Biochemist: A lysine sits on a strand of our target, a carboxypeptidase regulatory-like domain-containing protein from unclassified Gammaproteobacteria, facing acidic side chains of a 78-residue minibinder.

The target sequence is: MVRRSLLGFVMFMFAMGVAQAGKIYGTLQFNGQAVAQGTAVILKCSGQRYSALVGKHGRYTLNVRGEGPCSLTVGGYAGASARVVSYGEPTRYNFIISKNGNGYIIGRM

The starting binder is: MEELLRQLPSPRNRRLVWALYRRYRRGARAGDPNLPAGIAELSPEELMAAAVQRMKNLEGDPEYMAQMERIYREEQAQ

Modelled complex:
């Protein structure tokens, strides 16, 4: 029946808007040590901006809606920017921050 | 702001997160050197959302909860 198909389509569209939340998570280290708790982490994805506070052992978690390329920056580490990709599913990125002149750079572990 | 706090079903956890939020906002406005790095760059809504999410992730950790209780007590004393 056309009405049943249309109702299913509407439910699918609504569920996709809610169920497709991604997660970008992992650890942040600097100089062999975890980045301090409470440090802000910023993720920018196609005009959207997300933030998290670093937890124990340098752990961070960002809940991202949608897929695609993003840039990650870490408070207190000017110049450090990493490319990550949101796939609409939990994706682990562990980073090491290193000093570079008067600024910082960030690499994947 | 109240919408974000409602994500925490525990009234205790809402009070603890609110106390942390107020401390960080006050520190950001005052340029507090002890503020965790990058906090001053967050909007009020971003800070609250991040603080709520961290509480969701860490409310089962006794060390974290003790830290939050300590912050709350210090804020009440002011």
């Amino acid at each position: 029946m056309v009405r049943r198909s249309l109702l299913g389509f509407v439910m699918f569209m609504f569920a996709m808007g809610v169920a497709q939340a991604g997660k970008i998570y992992g650890t942040l280290q600097f100089n062999g040590q975890a980045v301090a708790q409470g440090t802000a982490v910023i993720l920018k994805c196609s005009g959207q901006r997300y933030s998290a506070l670093v937890g124990k052992h340098g752990r961070y978690t960002l809940n991202v809606r949608g897929e695609g390329p993003c840039s990650l920056t870490v408070g207190g580490y000017a110049g450090a920017s990493a490319r990550v990709v949101s796939y609409g599913e939990p994706t682990r990125y562990n980073f090491i921050i290193s000093k570079n002149g008067n600024g910082y750079i960030i690499g994947r572990m | 702001m109240e919408e974000l706090l409602r994500q925490l079903p525990s009234p205790r956890n809402r009070r603890l997160v609110w106390a942390l939020y107020r401390r960080y906002r006050r520190g950001a406005r005052a340029g507090d050197p002890n503020l965790p790095a990058g906090i001053a760059e967050l909007s009020p809504e971003e800070l609250m959302a991040a603080a709520v999410q961290r509480m969701k992730n860490l409310e089962g950790d006794p060390e974290y909860m003790a830290q939050m209780e300590r912050i709350y007590r210090e804020e009440q004393a002011q």

How do they meet?

Structural biologist: All structures and binding outcomes here are computed rather than measured. That lysine, target Lys56, forms salt bridges with binder Asp61 and Glu63. The binder's third helix lies across target Arg49, Ser51, Ala52, Leu53 and Asn63, while the preceding loop meets target Gly38, Ala40 and Gly75.

Biochemist: Could mutating the binder's Asn57 to Asp and Gly60 to Asp boost binding?

Structural biologist: Yes, binding is predicted to improve, making this the incumbent, the design that further mutations build on. Position 57 in helix 3 only grazes target Thr61 before and after, and loop position 60 has no steady contact. Binder Asp61 now packs against target Lys56, while binder Glu46 loses its packing against target Arg49. Extra negative charge near the lysine may help, but neither mutation is tested alone.

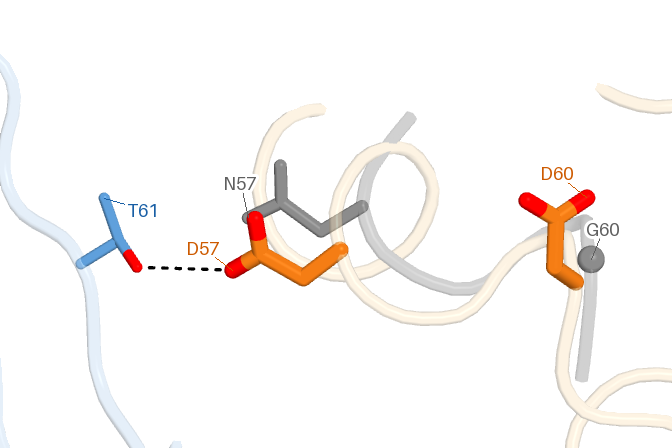
Asn57 to Asp and Gly60 to Asp with target Thr61, showing old side chains in gray, new ones in orange and the target in blue. Throughout, dashed lines are the polar contacts of just the one model drawn; some don't hold up in repeat predictions, and the text doesn't count them.

Biochemist: What happens to predicted affinity with Glu41 to Gln and Gln53 to Met?

Structural biologist: It falls sharply, and no reliable bound arrangement emerges. In the incumbent, loop residue Glu41 brushes target Arg49, and Gln53 in helix 3 hydrogen-bonds to target Asn63. Glutamine removes a charge and methionine lacks the amide for that bond, so either loss could matter.

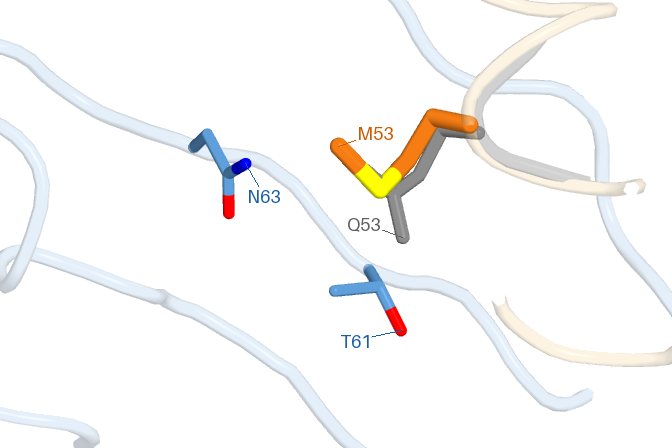
Gln53 to Met, beside target Thr61 and Asn63.

Biochemist: How do Leu47 to Ala and Ala50 to Gly affect the bound state?

Structural biologist: The modelled complex is greatly destabilised, leaving the binder's placement uncertain. Both sit in helix 3, where Ala50 rests against target Ser51, Ala52 and Leu53, and Leu47 skims that same leucine. Trimming them removes nonpolar surface, and glycine may also loosen the helix.

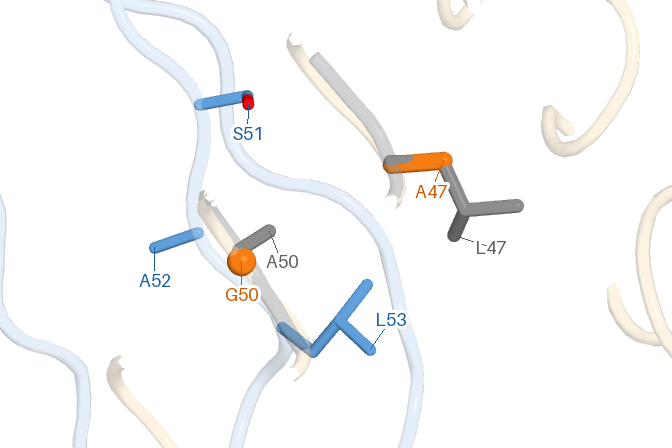
Ala50 to Gly and Leu47 to Ala, overlaid on the incumbent's pose by target Ser51, Ala52 and Leu53.

Biochemist: Would Gly38 to Arg and Asp61 to Leu in the binder help or hurt?

Structural biologist: Hurt badly, by prediction, with no convincing complex. Both are loop residues. Binder Gly38 lies at the edge of target Ala40 and Gly75, where arginine may not fit, and leucine cannot replace Asp61's salt bridge to target Lys56.

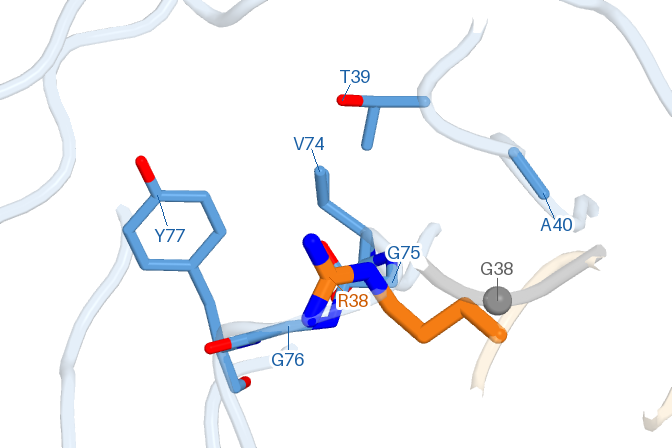
Binder Gly38 to Arg, overlaid on the incumbent's pose near target Ala40, Gly75 and Gly76.

Biochemist: How do Arg54 to Gln and Arg70 to Ala look for binding?

Structural biologist: Promising: predicted binding improves, and both are carried forward. Arg54 in helix 3 lies against target Leu53 and Gly55. Glutamine keeps the leucine contact and hydrogen-bonds to the backbone of target Val54, so a shorter, neutral amide may suit this strand. Position 70 in helix 4 has no steady contact either way. Binder Gln67 also gains a hydrogen bond to target Gln37, and binder Glu46 packs against target Arg49 again. The credit belongs to the pair.

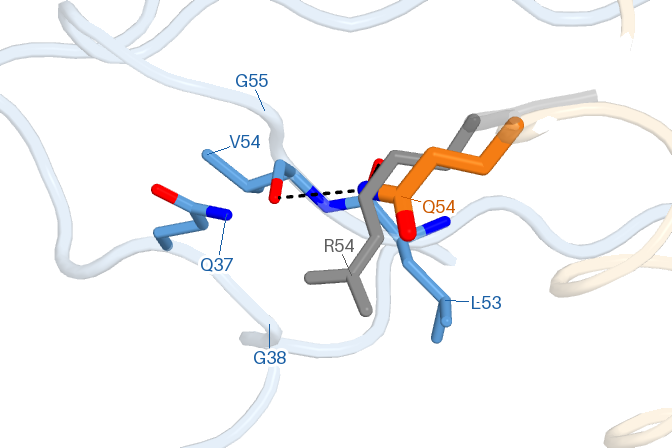
Arg54 to Gln, with target Gln37, Leu53, Val54 and Gly55.

Biochemist: Could Ile39 to Tyr and Glu63 to Gly strengthen binding?

Structural biologist: No, they are predicted to weaken it greatly, and the binder finds no dependable position. Loop residue Ile39 lightly touches target Gly38, Ala40 and Leu53, where tyrosine could be too bulky. Glycine removes Glu63's salt bridge to target Lys56 and may fray helix 4.

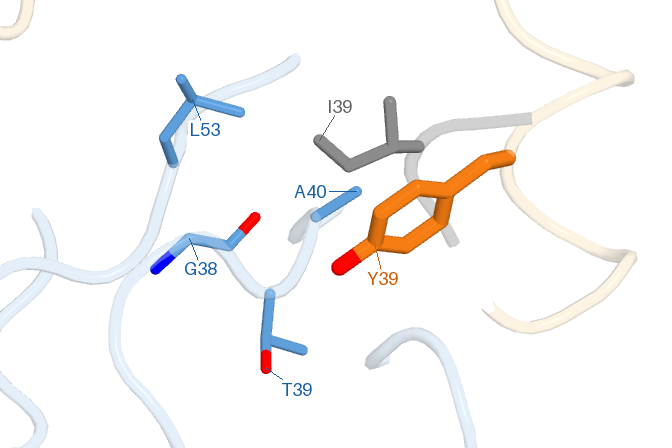
Ile39 to Tyr, superimposed on the incumbent's pose near target Gly38, Ala40 and Leu53.

Biochemist: Describe the change in affinity from Glu41 to Pro and Glu46 to Ile.

Structural biologist: Predicted affinity drops steeply, with no trustworthy pose. Glu46 in helix 3 packs and forms a salt bridge with target Arg49, while its backbone hydrogen-bonds to target Ser51. The mutations remove both that charge and Glu41's near the arginine, and proline may also distort the loop.

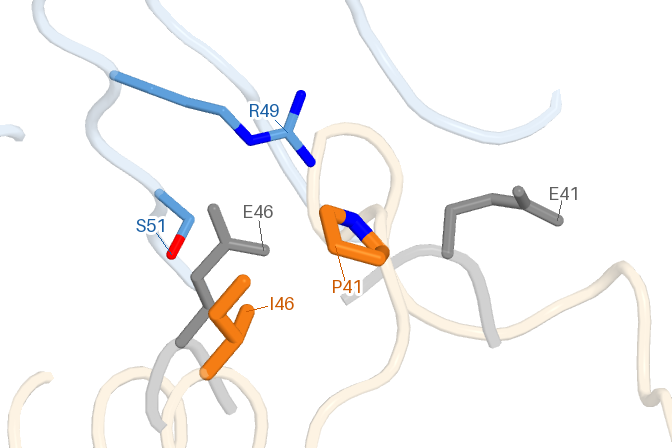
Glu46 to Ile and Glu41 to Pro, overlaid on the incumbent's pose by target Arg49 and Ser51.

Biochemist: What do Ala37 to His and Ile39 to Lys do to the bound state?

Structural biologist: It is strongly destabilised in the prediction, and the new contacts are uncertain. Binder Ala37 ties its loop to target Ala40 through a backbone-to-backbone hydrogen bond and nestles against target Gly75. Histidine may prevent that close approach, while lysine brings charge to a largely nonpolar patch.

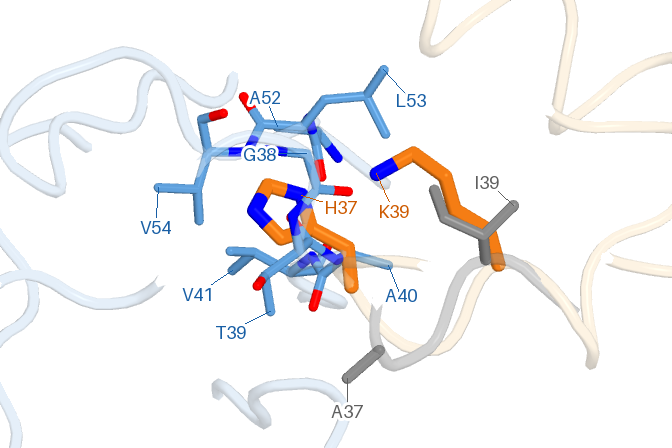
Ala37 to His and Ile39 to Lys, placed on the incumbent's pose near target Gly38, Ala40 and Leu53.

Biochemist: Would binder Gly38 to Ser with Ala51 to Ile help or hurt?

Structural biologist: They are expected to hurt severely, and no clear docking emerges. Binder Gly38 only skims target Ala40, Gly75 and Gly76, and Ala51 in helix 3 just reaches target Leu53. Such faint contacts explain little, though the loop may need glycine's flexibility, or isoleucine may crowd the interface.

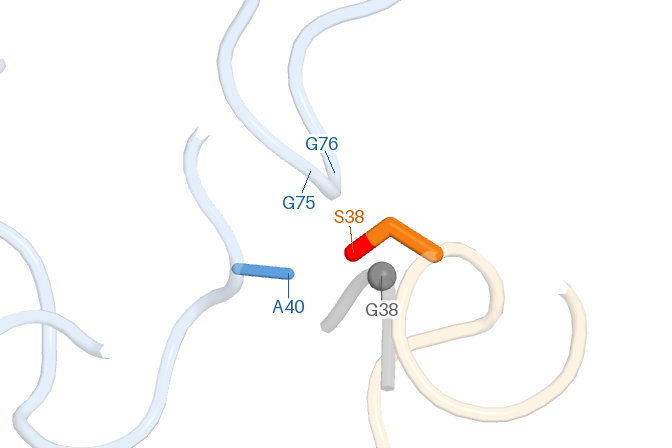
Binder Gly38 to Ser, overlaid on the incumbent's pose beside target Ala40, Gly75 and Gly76.

Biochemist: How about Ala50 to Val with Gln53 to Glu?

Structural biologist: Poor; computed binding deteriorates greatly. Valine keeps alanine's packing against target Ala52 and Leu53 and adds target Ser51, while glutamate loses Gln53's now marginal contact with target Asn63. More contact need not mean a better fit: branched valine may sit awkwardly in this helix, or the new charge may be unwelcome.

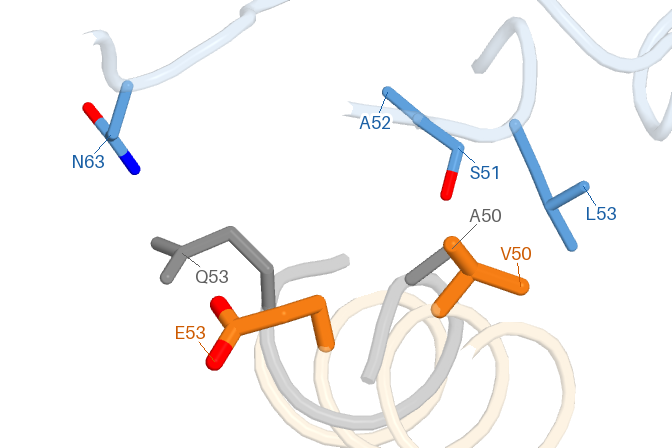
Ala50 to Val and Gln53 to Glu, with target Ser51, Ala52, Leu53 and Asn63.

Biochemist: Could Leu20 to Met and Glu41 to Lys boost affinity?

Structural biologist: No, predicted affinity is far lower, without a credible complex. Leu20 in helix 2 has no steady target contact, so any effect there is probably through the binder's fold. Lysine at 41 reverses a charge near target Arg49 and may repel it.

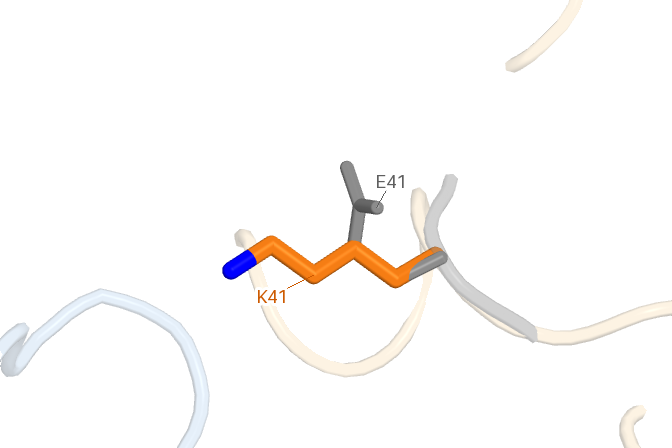
Glu41 to Lys, superimposed on the incumbent's pose, with no target residue close enough to draw.

Biochemist: How does predicted affinity respond to Ile39 to Val and Gln53 to Asn?

Structural biologist: It holds about steady, so the incumbent stays. Valine keeps isoleucine's light contacts. Where Gln53 grazes target Asn63, asparagine hydrogen-bonds to it and to the backbone of target Thr61. Binder Asp57 also bonds to that threonine and binder Ala50 gains packing against target Ser51, but binder Glu46 loses its packing against target Arg49. These conservative changes seem tolerated, without net gain.

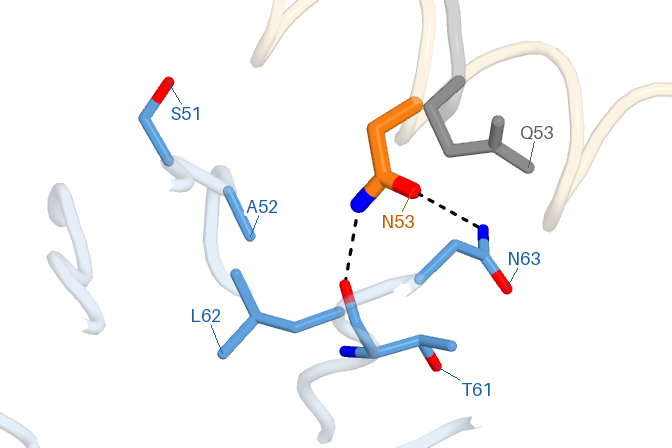
Gln53 to Asn, near target Ser51, Thr61 and Asn63.

Biochemist: How would you characterise the bound state after Gln54 to Phe and Asp61 to Glu?

Structural biologist: It is predicted to be destabilised. Phenylalanine spreads over target Gln37, Leu53, Val54 and Gly55 but gives up glutamine's hydrogen bond to the target backbone. Glu61 forms salt bridges with target Lys56 and Arg59, yet loses aspartate's packing against the lysine. Binder Glu46 also stops packing against target Arg49. Those losses may outweigh the gains, which include binder Tyr64 against target Lys56, but the contacts do not settle it.

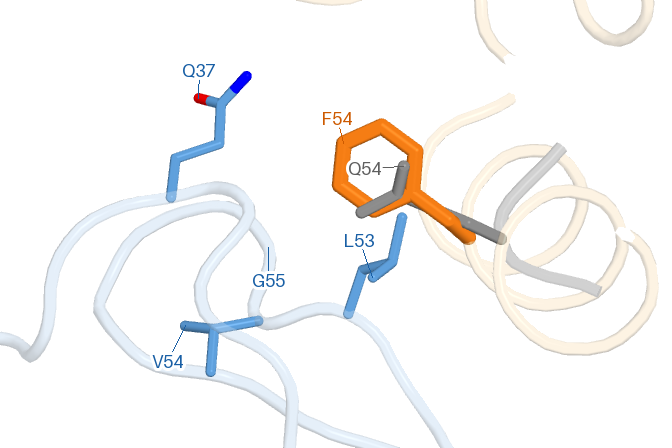
Gln54 to Phe, with target Gln37, Leu53, Val54 and Gly55.

Biochemist: Would Asp57 to Tyr and Leu58 to Glu help or hurt?

Structural biologist: Help, the prediction says, and this becomes the incumbent. Where Asp57 only brushes target Thr61, tyrosine packs against it and hydrogen-bonds to target Asn63. Its long ring and polar tip plausibly span a gap that aspartate cannot. Neighbouring position 58 in helix 3 has no steady target contact either way, though it could contribute indirectly.

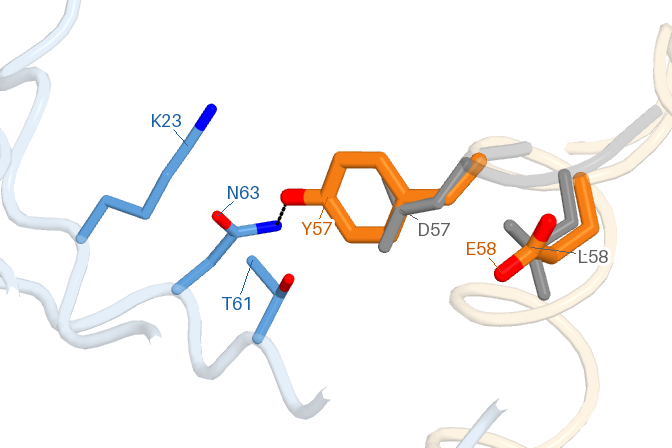
Asp57 to Tyr and Leu58 to Glu, with target Lys23, Thr61 and Asn63.

Biochemist: How does Ala50 to Val look alongside Gln67 to Glu?

Structural biologist: Very poor; predicted binding is far weaker, and the pose is unresolved. Gln67 in helix 4 hydrogen-bonds to target Gln37, and glutamate can accept such a bond but cannot donate one. Both trials with valine at 50 fare badly, suggesting little room against target Ala52 and Leu53, though neither isolates it.

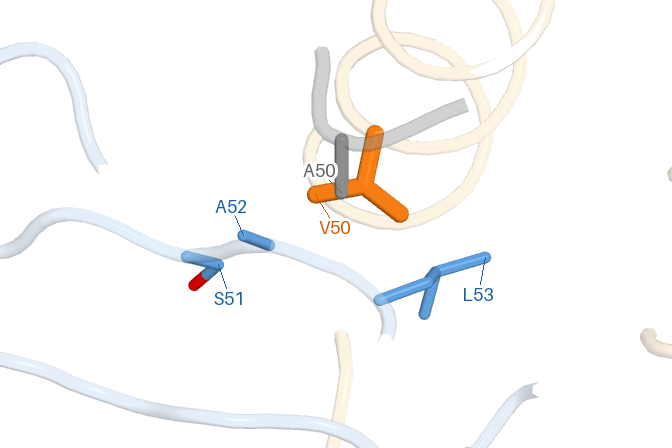
Ala50 to Val, beside target Ser51, Ala52 and Leu53.

Biochemist: Could Tyr24 to Val and Glu63 to Tyr boost binding?

Structural biologist: No, a large reduction is predicted. Tyr24 in helix 2 grazes target Leu53 and Glu63 pairs with target Lys56, whereas neither replacement holds a steady contact. Binder Ile39 gains packing against target Leu53, but binder Ala37 loses it against target Gly75. The missing salt bridge is a plausible cause, although shrinking Tyr24 could also disturb the fold.

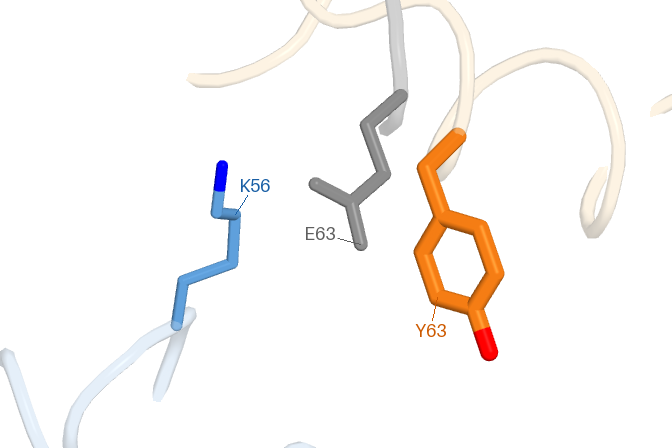
Glu63 to Tyr, with target Lys56.

Biochemist: Describe the effect on affinity of Leu42 to Glu and Gln54 to Ala.

Structural biologist: Predicted affinity plunges, and the binder cannot be placed reliably. Loop residue Leu42 covers target Ala40, a nonpolar contact that probably suits a carboxylate badly. In this incumbent Gln54 only lightly touches target Leu53, Val54 and Gly55, so I suspect the leucine's loss more.

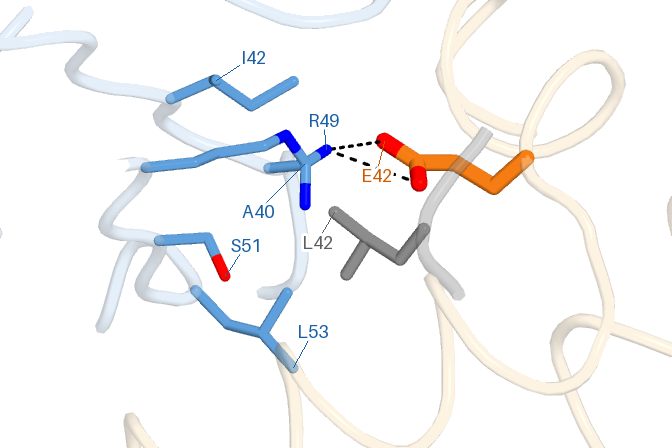
Leu42 to Glu, near target Ala40, Ile42, Arg49 and Leu53.

Biochemist: Which design is best overall?

Structural biologist: The incumbent carrying Arg54 to Gln, Asn57 to Tyr, Leu58 to Glu, Gly60 to Asp and Arg70 to Ala. It is predicted to bind far better than the start, with a confidently modelled interface.

Its sequence is: MEELLRQLPSPRNRRLVWALYRRYRRGARAGDPNLPAGIAELSPEELMAAAVQQMKYEEDDPEYMAQMEAIYREEQAQ

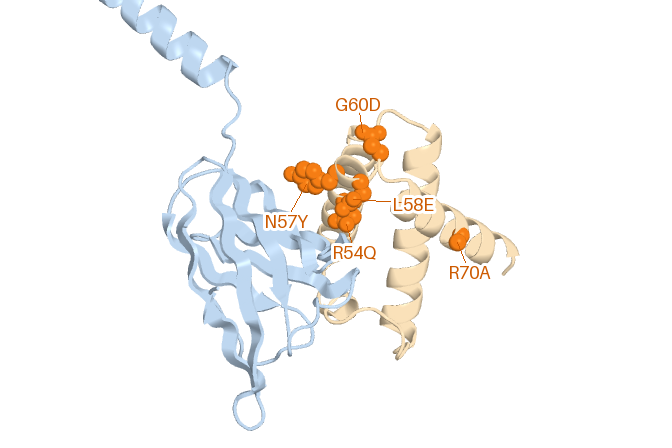
The final complex, with the target pale blue, the binder pale orange and side chains that differ from the start as orange spheres.

Biochemist: So what does this target want from a binder?

Structural biologist: The predictions favor a close-fitting, nonpolar binder loop, with Pro36 against target Gly38, Ala37 bonded to the backbone of target Ala40, and Leu42 covering that alanine. They favor a small Ala50 against target Ala52 and Leu53, flanked by acids: binder Glu46 for target Arg49, and binder Asp61 and Glu63 for target Lys56. An amide at binder position 53 and tyrosine at 57 suit target Thr61 and Asn63, while glutamines at 54 and 67 sit by target Leu53 and Gln37 respectively.

Because the mutations come in pairs, each preference is an inference. Still, the predictions argue against bulky replacements at binder positions 37 to 39, glycine or valine at 50, charge at 42, and removing the acids at 41, 46, 61 or 63. They favor added contact only where the close fit and charge pairing survive.